The starting design is a helical, 94-residue minibinder that lays its third and fourth helices along its target, a DUF3077 domain-containing protein from Pseudomonas.

Target sequence: MREQDAETVADVLELLTLNQEALSACIDELALHLMKTGATELHANIKCALTTLDTNAQGISSAIGLLRGHGSR

Starting design: SAKEELVEMAEEILEEPSEEINDEAFELFLEIYGDSEPAQQLKQEFEIFRELEEILEKMDPDSEQAKVLRRILRLLANNLNKLAAIIAQILAAQ

Co-folded model of the target and the binder:
């Protein structure tokens, strides 16, 4: 992949991860509401999944940096 | 019902990591909830993901850039599957 193409792909990936983070924040707020309505098992499962999303997002962010860094050191 | 089937798929998706898009679950998710704003946002994410897969397919699979992009797409696929599953469970629970 050419350096300009790698930068374009990295930019698109960054936008995708920002959109996913916004969805995760909305989900986190809804999960709090579910706890109040007695859906405690669903709430726990959602919180566990949100932790996984955050871990993956950190891995994606680091890998985006590698994609950009290898193209323009 | 279709909603119950999607909830069962969602439970499996949340329990097991997946490095590939679950097309069956995504298609059912859009069939049931496709008019919702979260579903429309995820549909855009999946469409862009598929374009990135096409880019990866044309790259030298042994290149460092292809290896990095493949790792990124595996993590993105896992996250897209989980986001759809979470939203499906929330909407089914009301």

Binder helix 3 covers target Val9, Leu13, Leu16 and Leu23, while helix 4 runs from target Leu67 to Leu42. Amid this largely hydrophobic surface, target Asn19, Gln20 and Asn56 form hydrogen bonds with the binder. All structures and binding effects here, however believable, are computed rather than measured.

Each variant edits the best binder so far, called the reference, and is compared with it.

## Variant 1

Binder Gln65, in helix 4, touches target Met1 and Leu67 and hydrogen-bonds to the Met1 backbone. What does Gln65Lys do?

Prediction: Predicted binding is improved, and this becomes the reference. Lysine lies against target Ala6 and Leu67 and bonds to the Leu67 backbone. Its long chain and charged tip probably suit this helix end.

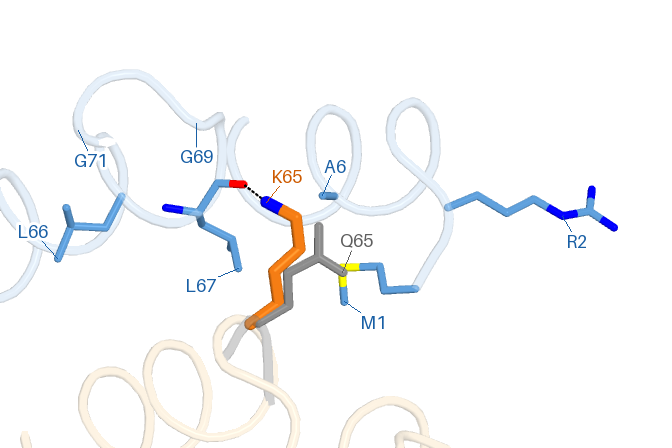
Gln65Lys near target Met1, Ala6 and Leu67, with the old side chain gray, the new one orange and target residues blue. Throughout, dashed lines are the polar contacts of just the one model drawn; the text goes by what most predictions agree on, which may be fewer bonds.

## Variant 2

Binder Leu52 touches target Val9 and Leu13; Asn79 hydrogen-bonds to target Gln20, Asn56 and the Leu53 backbone; Ile90 meets target Ile27, Leu30 and Ile46. How does Leu52Tyr + Asn79Asp + Ile90Asn fare?

Prediction: It is a far poorer predicted binder, with no reliable placement on the target. Burying charge at 79 or a polar group at 90 may be costly, but neither edit is isolated.

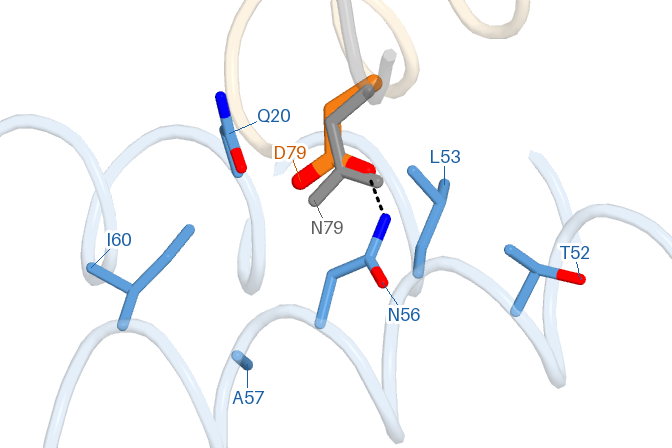
Asn79Asp among target Gln20, Leu53 and Asn56.

## Variant 3

Binder Glu45 and Ile48 rest on target Leu16, Glu45 also bonds to target Gln20, and Leu75 covers target Asn56, Gly59 and Ile60. What follows from Glu45Leu + Ile48Tyr + Leu75Tyr?

Prediction: The predicted loss is large, and the bound arrangement is uncertain. Crowding by the rings and removal of a hydrogen-bonding group could both contribute.

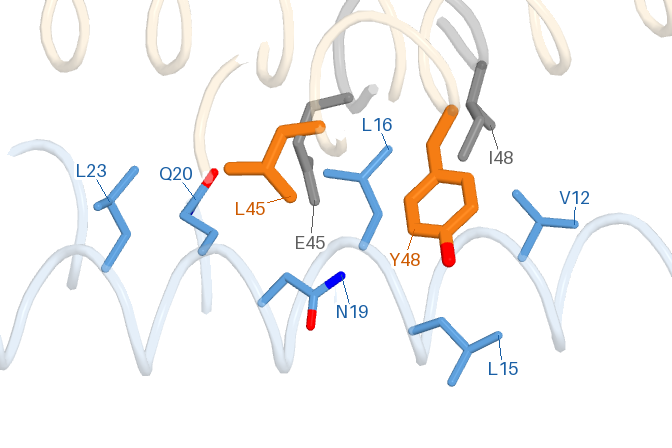
Glu45Leu and Ile48Tyr near target Val12, Leu16 and Gln20.

## Variant 4

Binder Arg71, in helix 4, makes no lasting contact with the target. Does Arg71Ala matter?

Prediction: Predicted binding is essentially unchanged, so the reference stays. Alanine does not engage the target either, suggesting that this position contributes little.

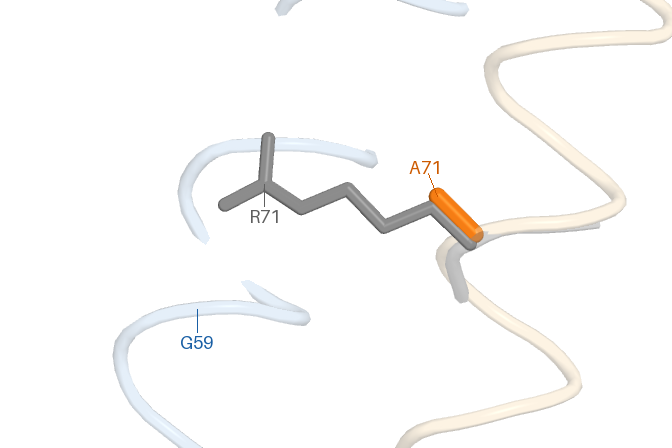
Arg71Ala near target Gly59.

## Variant 5

Binder Asn78, in helix 4, only grazes target Asn56. What is the effect of Asn78His?

Prediction: Predicted affinity is lower, although histidine hydrogen-bonds to target Asn56. The contacts do not explain the loss.

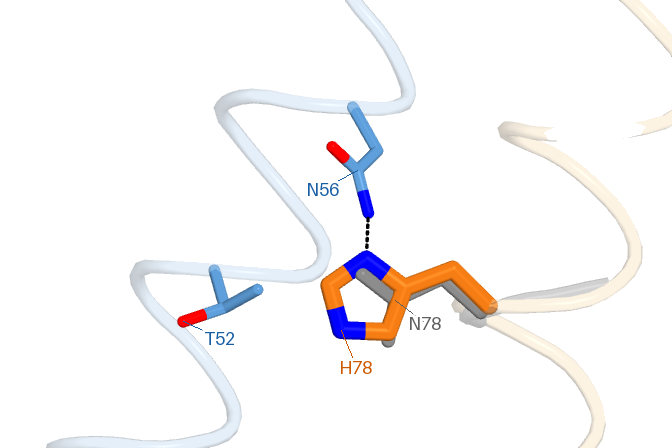
Asn78His beside target Thr52 and Asn56.

## Variant 6

Binder Glu45, in helix 3, touches target Leu16 and bonds to target Gln20. How does Glu45Tyr compare?

Prediction: Predicted binding is sharply reduced. Tyrosine keeps both interactions and also leans on target Gln20, so the cost may lie in its bulk or the missing charge.

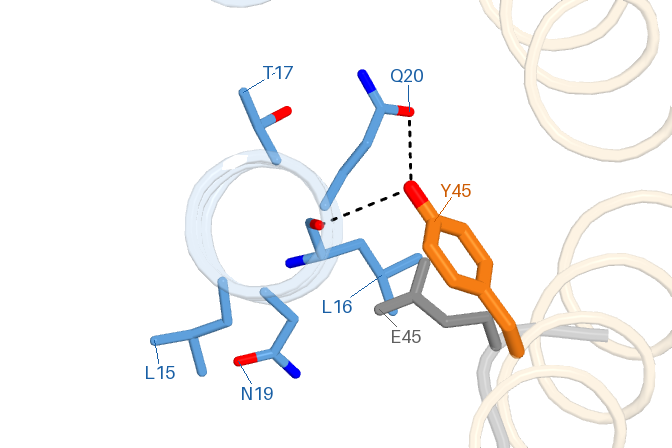
Glu45Tyr beside target Leu16, Asn19 and Gln20.

## Variant 7

Binder Lys65 contacts target Ala6 and Leu67, bonding to the latter's backbone. What happens with Lys65Met?

Prediction: Predicted affinity is much lower. Methionine touches target Met1, Ala6 and Leu67 but lacks the hydrogen bond, while binder Ile72 and Leu75 lose target Ile60 and Asn56, respectively. A hydrogen-bond donor seems valuable here.

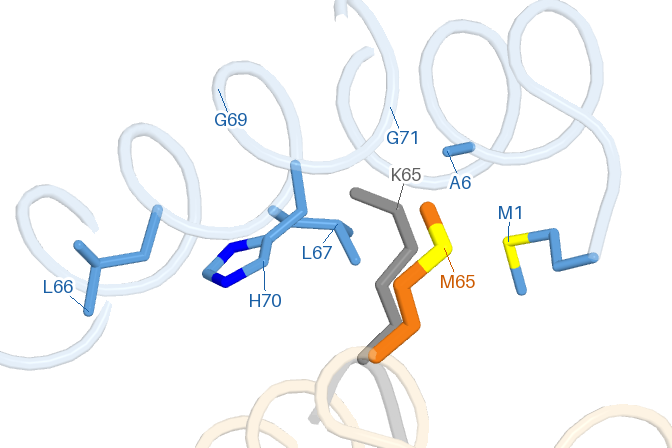
Lys65Met among target Met1, Ala6 and Leu67.

## Variant 8

Binder Leu14, in helix 1, brushes target Ala49; Leu75 covers target Asn56, Gly59 and Ile60; Ile90 meets target Ile27, Leu30 and Ile46. What does Leu14Phe + Leu75Gly + Ile90Val do?

Prediction: A large predicted loss results. Phenylalanine stays peripheral, glycine scarcely reaches target Ile60, and valine retains only target Leu30. Reduced hydrophobic coverage and glycine's tendency to loosen helices are likely causes, though the edits cannot be separated.

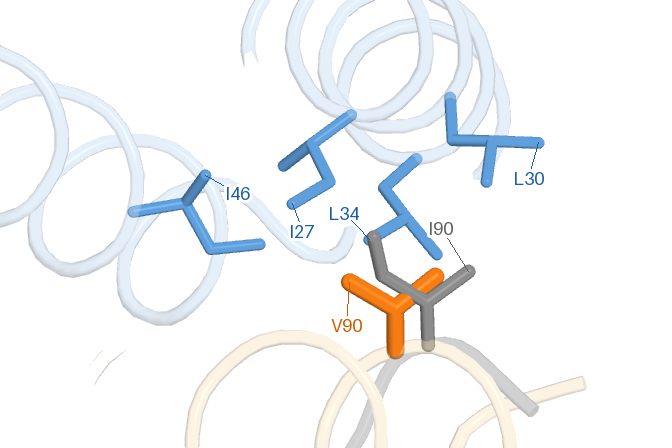
Ile90Val near target Ile27, Leu30 and Ile46.

## Variant 9

Binder Ile90, late in helix 4, sits against target Ile27, Leu30 and Ile46. How does Ile90Leu fare?

Prediction: Predicted affinity is about the same, and the edit is not kept. Leucine holds those contacts and adds target Leu34, so either aliphatic shape appears to fit.

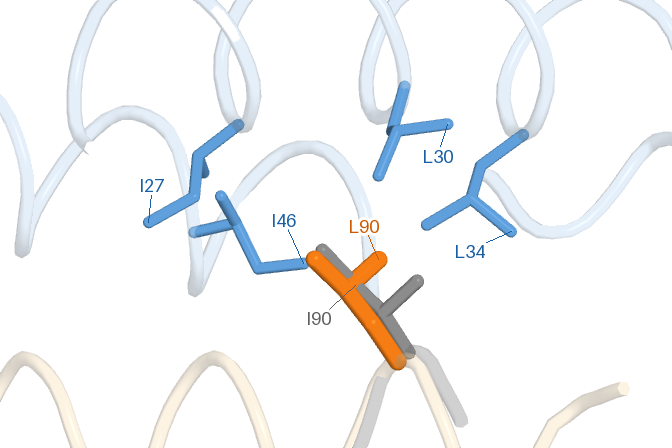
Ile90Leu among target Ile27, Leu30, Leu34 and Ile46.

## Variant 10

Binder Ile48 rests on target Leu16, while Leu76 skims target Leu13, Leu16, Gln20 and Ile60. What comes of Ile48Trp + Leu76Thr?

Prediction: This is a poorer predicted binder. Tryptophan spreads over target Val12, Leu15 and Leu16, and threonine's contacts remain faint. The ring may fit awkwardly, or threonine may weaken helix 4.

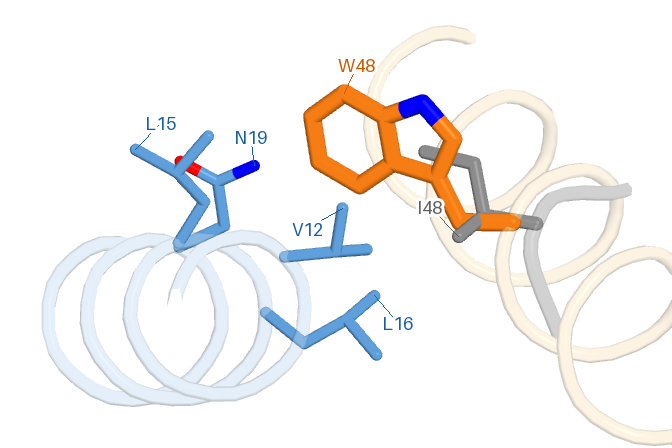
Ile48Trp beside target Val12, Leu15 and Leu16.

## Variant 11

Binder Phe46 has no persistent target contact, and Lys82, in helix 4, touches target Thr52. What does Phe46Ile + Lys82Leu change?

Prediction: There is a predicted gain, and both edits enter the reference. Leucine contacts target Thr52 and Leu53, while isoleucine stays off the interface. A nonpolar side chain at 82 plausibly suits this patch, though an indirect contribution from 46 is possible.

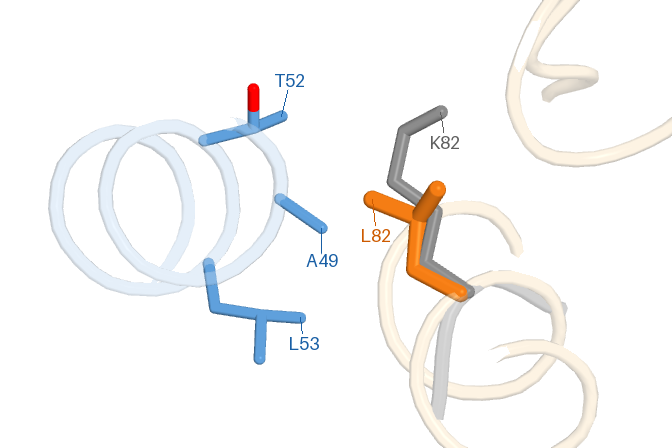
Lys82Leu near target Ala49, Thr52 and Leu53.

## Variant 12

Binder Leu52 touches target Val9 and Leu13, and Leu83 meets target Gln20, Leu23 and Leu53. How does Leu52Val + Leu83Ile compare?

Prediction: Predicted binding is roughly unchanged, and the reference stands. Valine gives up target Val9, which binder Ile55 picks up, and isoleucine takes over target Ile27 from binder Ile90. Coverage seems merely redistributed.

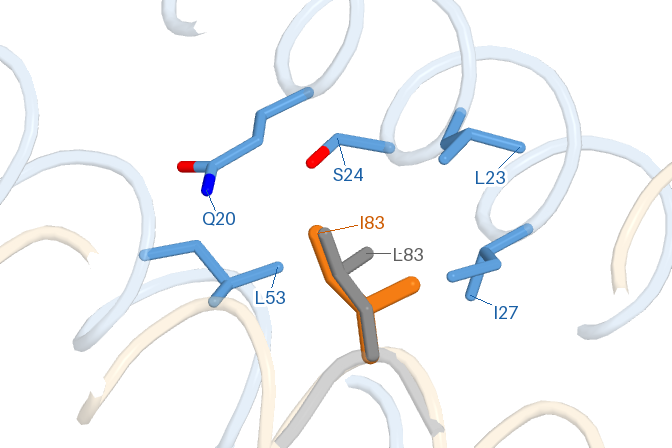
Leu83Ile among target Gln20, Leu23, Ile27 and Leu53.

## Variant 13

Binder Leu52 touches target Val9 and Leu13; Val68 meets target Ala63, Leu66 and Leu67; Leu91 has no regular target partner. What follows from Leu52Tyr + Val68Ala + Leu91Phe?

Prediction: This is a better predicted binder and becomes the reference. Tyrosine adds target Val12, alanine drops target Ala63, and phenylalanine stays off the interface. Binder Gln41 and Ile48 also gain target Asn19 and Val12, respectively. Helix 3 may sit more snugly, but credit belongs to the set. Tyrosine's presence here suggests that Variant 2 suffered from its other edits.

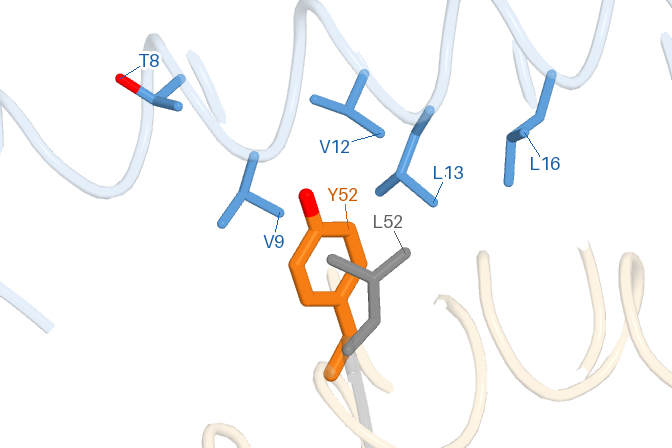
Leu52Tyr beside target Val9, Val12 and Leu13.

## Variant 14

Binder Leu76 skims target Leu13, Leu16, Gln20 and Ile60, and Asn79 hydrogen-bonds to target Gln20 and Asn56. What is the effect of Leu76Gln + Asn79Asp?

Prediction: Predicted binding is reduced. Glutamine makes only glancing contacts, and aspartate keeps the bond to target Asn56 but loses target Gln20. Aspartate lacks asparagine's donor group, which may matter, as may added polarity at 76.

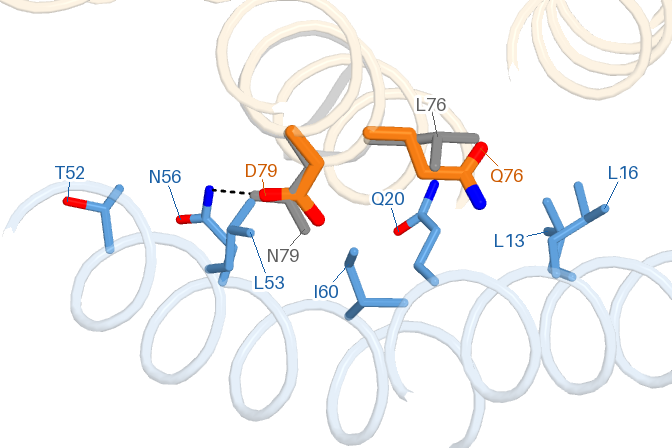
Leu76Gln and Asn79Asp near target Leu16, Gln20, Asn56 and Ile60.

## Variant 15

Binder Leu42 grazes target Leu23; Glu45 engages target Leu16 and Gln20; Lys65 meets target Ala6 and Leu67. How does Leu42Tyr + Glu45Ile + Lys65Arg fare?

Prediction: Predicted affinity is lower. Arginine keeps lysine's contacts and adds a salt bridge to target Glu3, while tyrosine remains marginal. Isoleucine cannot bond to target Gln20, and binder Gln41 loses target Asn19 and Leu23. These helix 3 losses may outweigh any benefit from the bridge.

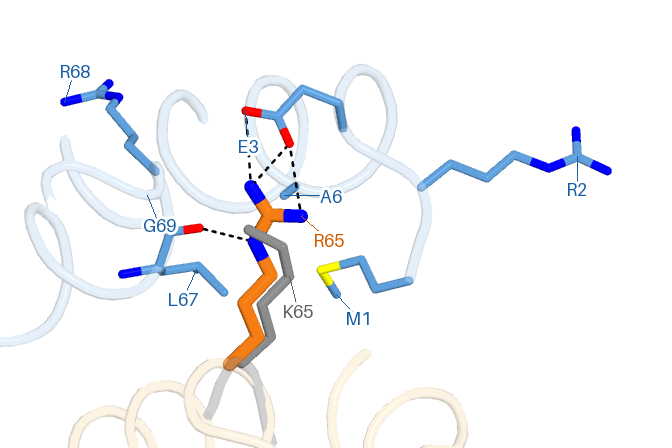
Lys65Arg near target Glu3, Ala6 and Leu67.

## Variant 16

Binder Leu69 brushes target Met1, Val9 and Leu13, and Leu83 meets target Gln20, Leu23 and Leu53. What happens with Leu69Phe + Leu83Pro?

Prediction: The result is a predicted loss. Phenylalanine settles against target Met1, Val9 and Leu67, but proline loses target Gln20. Proline probably distorts helix 4, although its effect is not isolated.

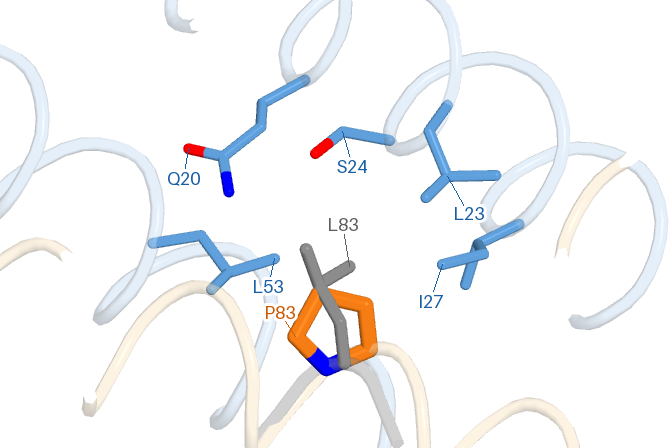
Leu83Pro among target Gln20, Leu23 and Leu53.

## What this target wants

The best design is Variant 13, a far better predicted binder than the start, with a confidently modelled interface. It carries Phe46Ile + Leu52Tyr + Gln65Lys + Val68Ala + Lys82Leu + Leu91Phe.

Final design: SAKEELVEMAEEILEEPSEEINDEAFELFLEIYGDSEPAQQLKQEIEIFREYEEILEKMDPDSEKAKALRRILRLLANNLNLLAAIIAQIFAAQ

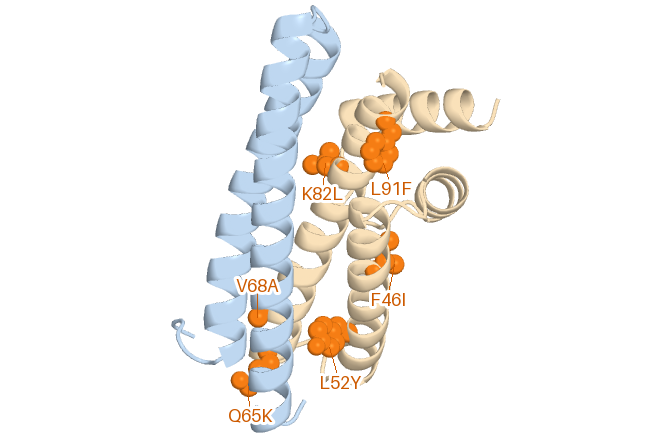
The final complex, with the target pale blue, the binder pale orange and side chains that differ from the start as orange spheres.

The predictions favor a long hydrophobic face. On binder helix 3, Ile48 and Tyr52 cover target Val9, Val12, Leu13 and Leu16. On helix 4, Ile72 and Leu75 cover the region around target Ile60 and Ile64, Leu82 and Leu83 meet target Leu53, and Ile86 and Ile90 reach target Ile46. Leucine serves about equally well at 90.

They also favor particular polar residues on the binder: lysine at 65 for the target's Leu67 backbone, glutamate at 45 for target Gln20, and asparagine at 79 for target Gln20 and Asn56. Of the retained edits, only Gln65Lys shows a predicted gain in isolation.

The predictions argue against tyrosine at binder position 45, methionine at 65 and histidine at 78. Less directly, combined edits disfavor glycine or proline in helix 4, large rings at 48, polar residues at 76, aspartate at 79, and smaller or polar residues at 90. Extra contacts alone do not ensure higher predicted affinity.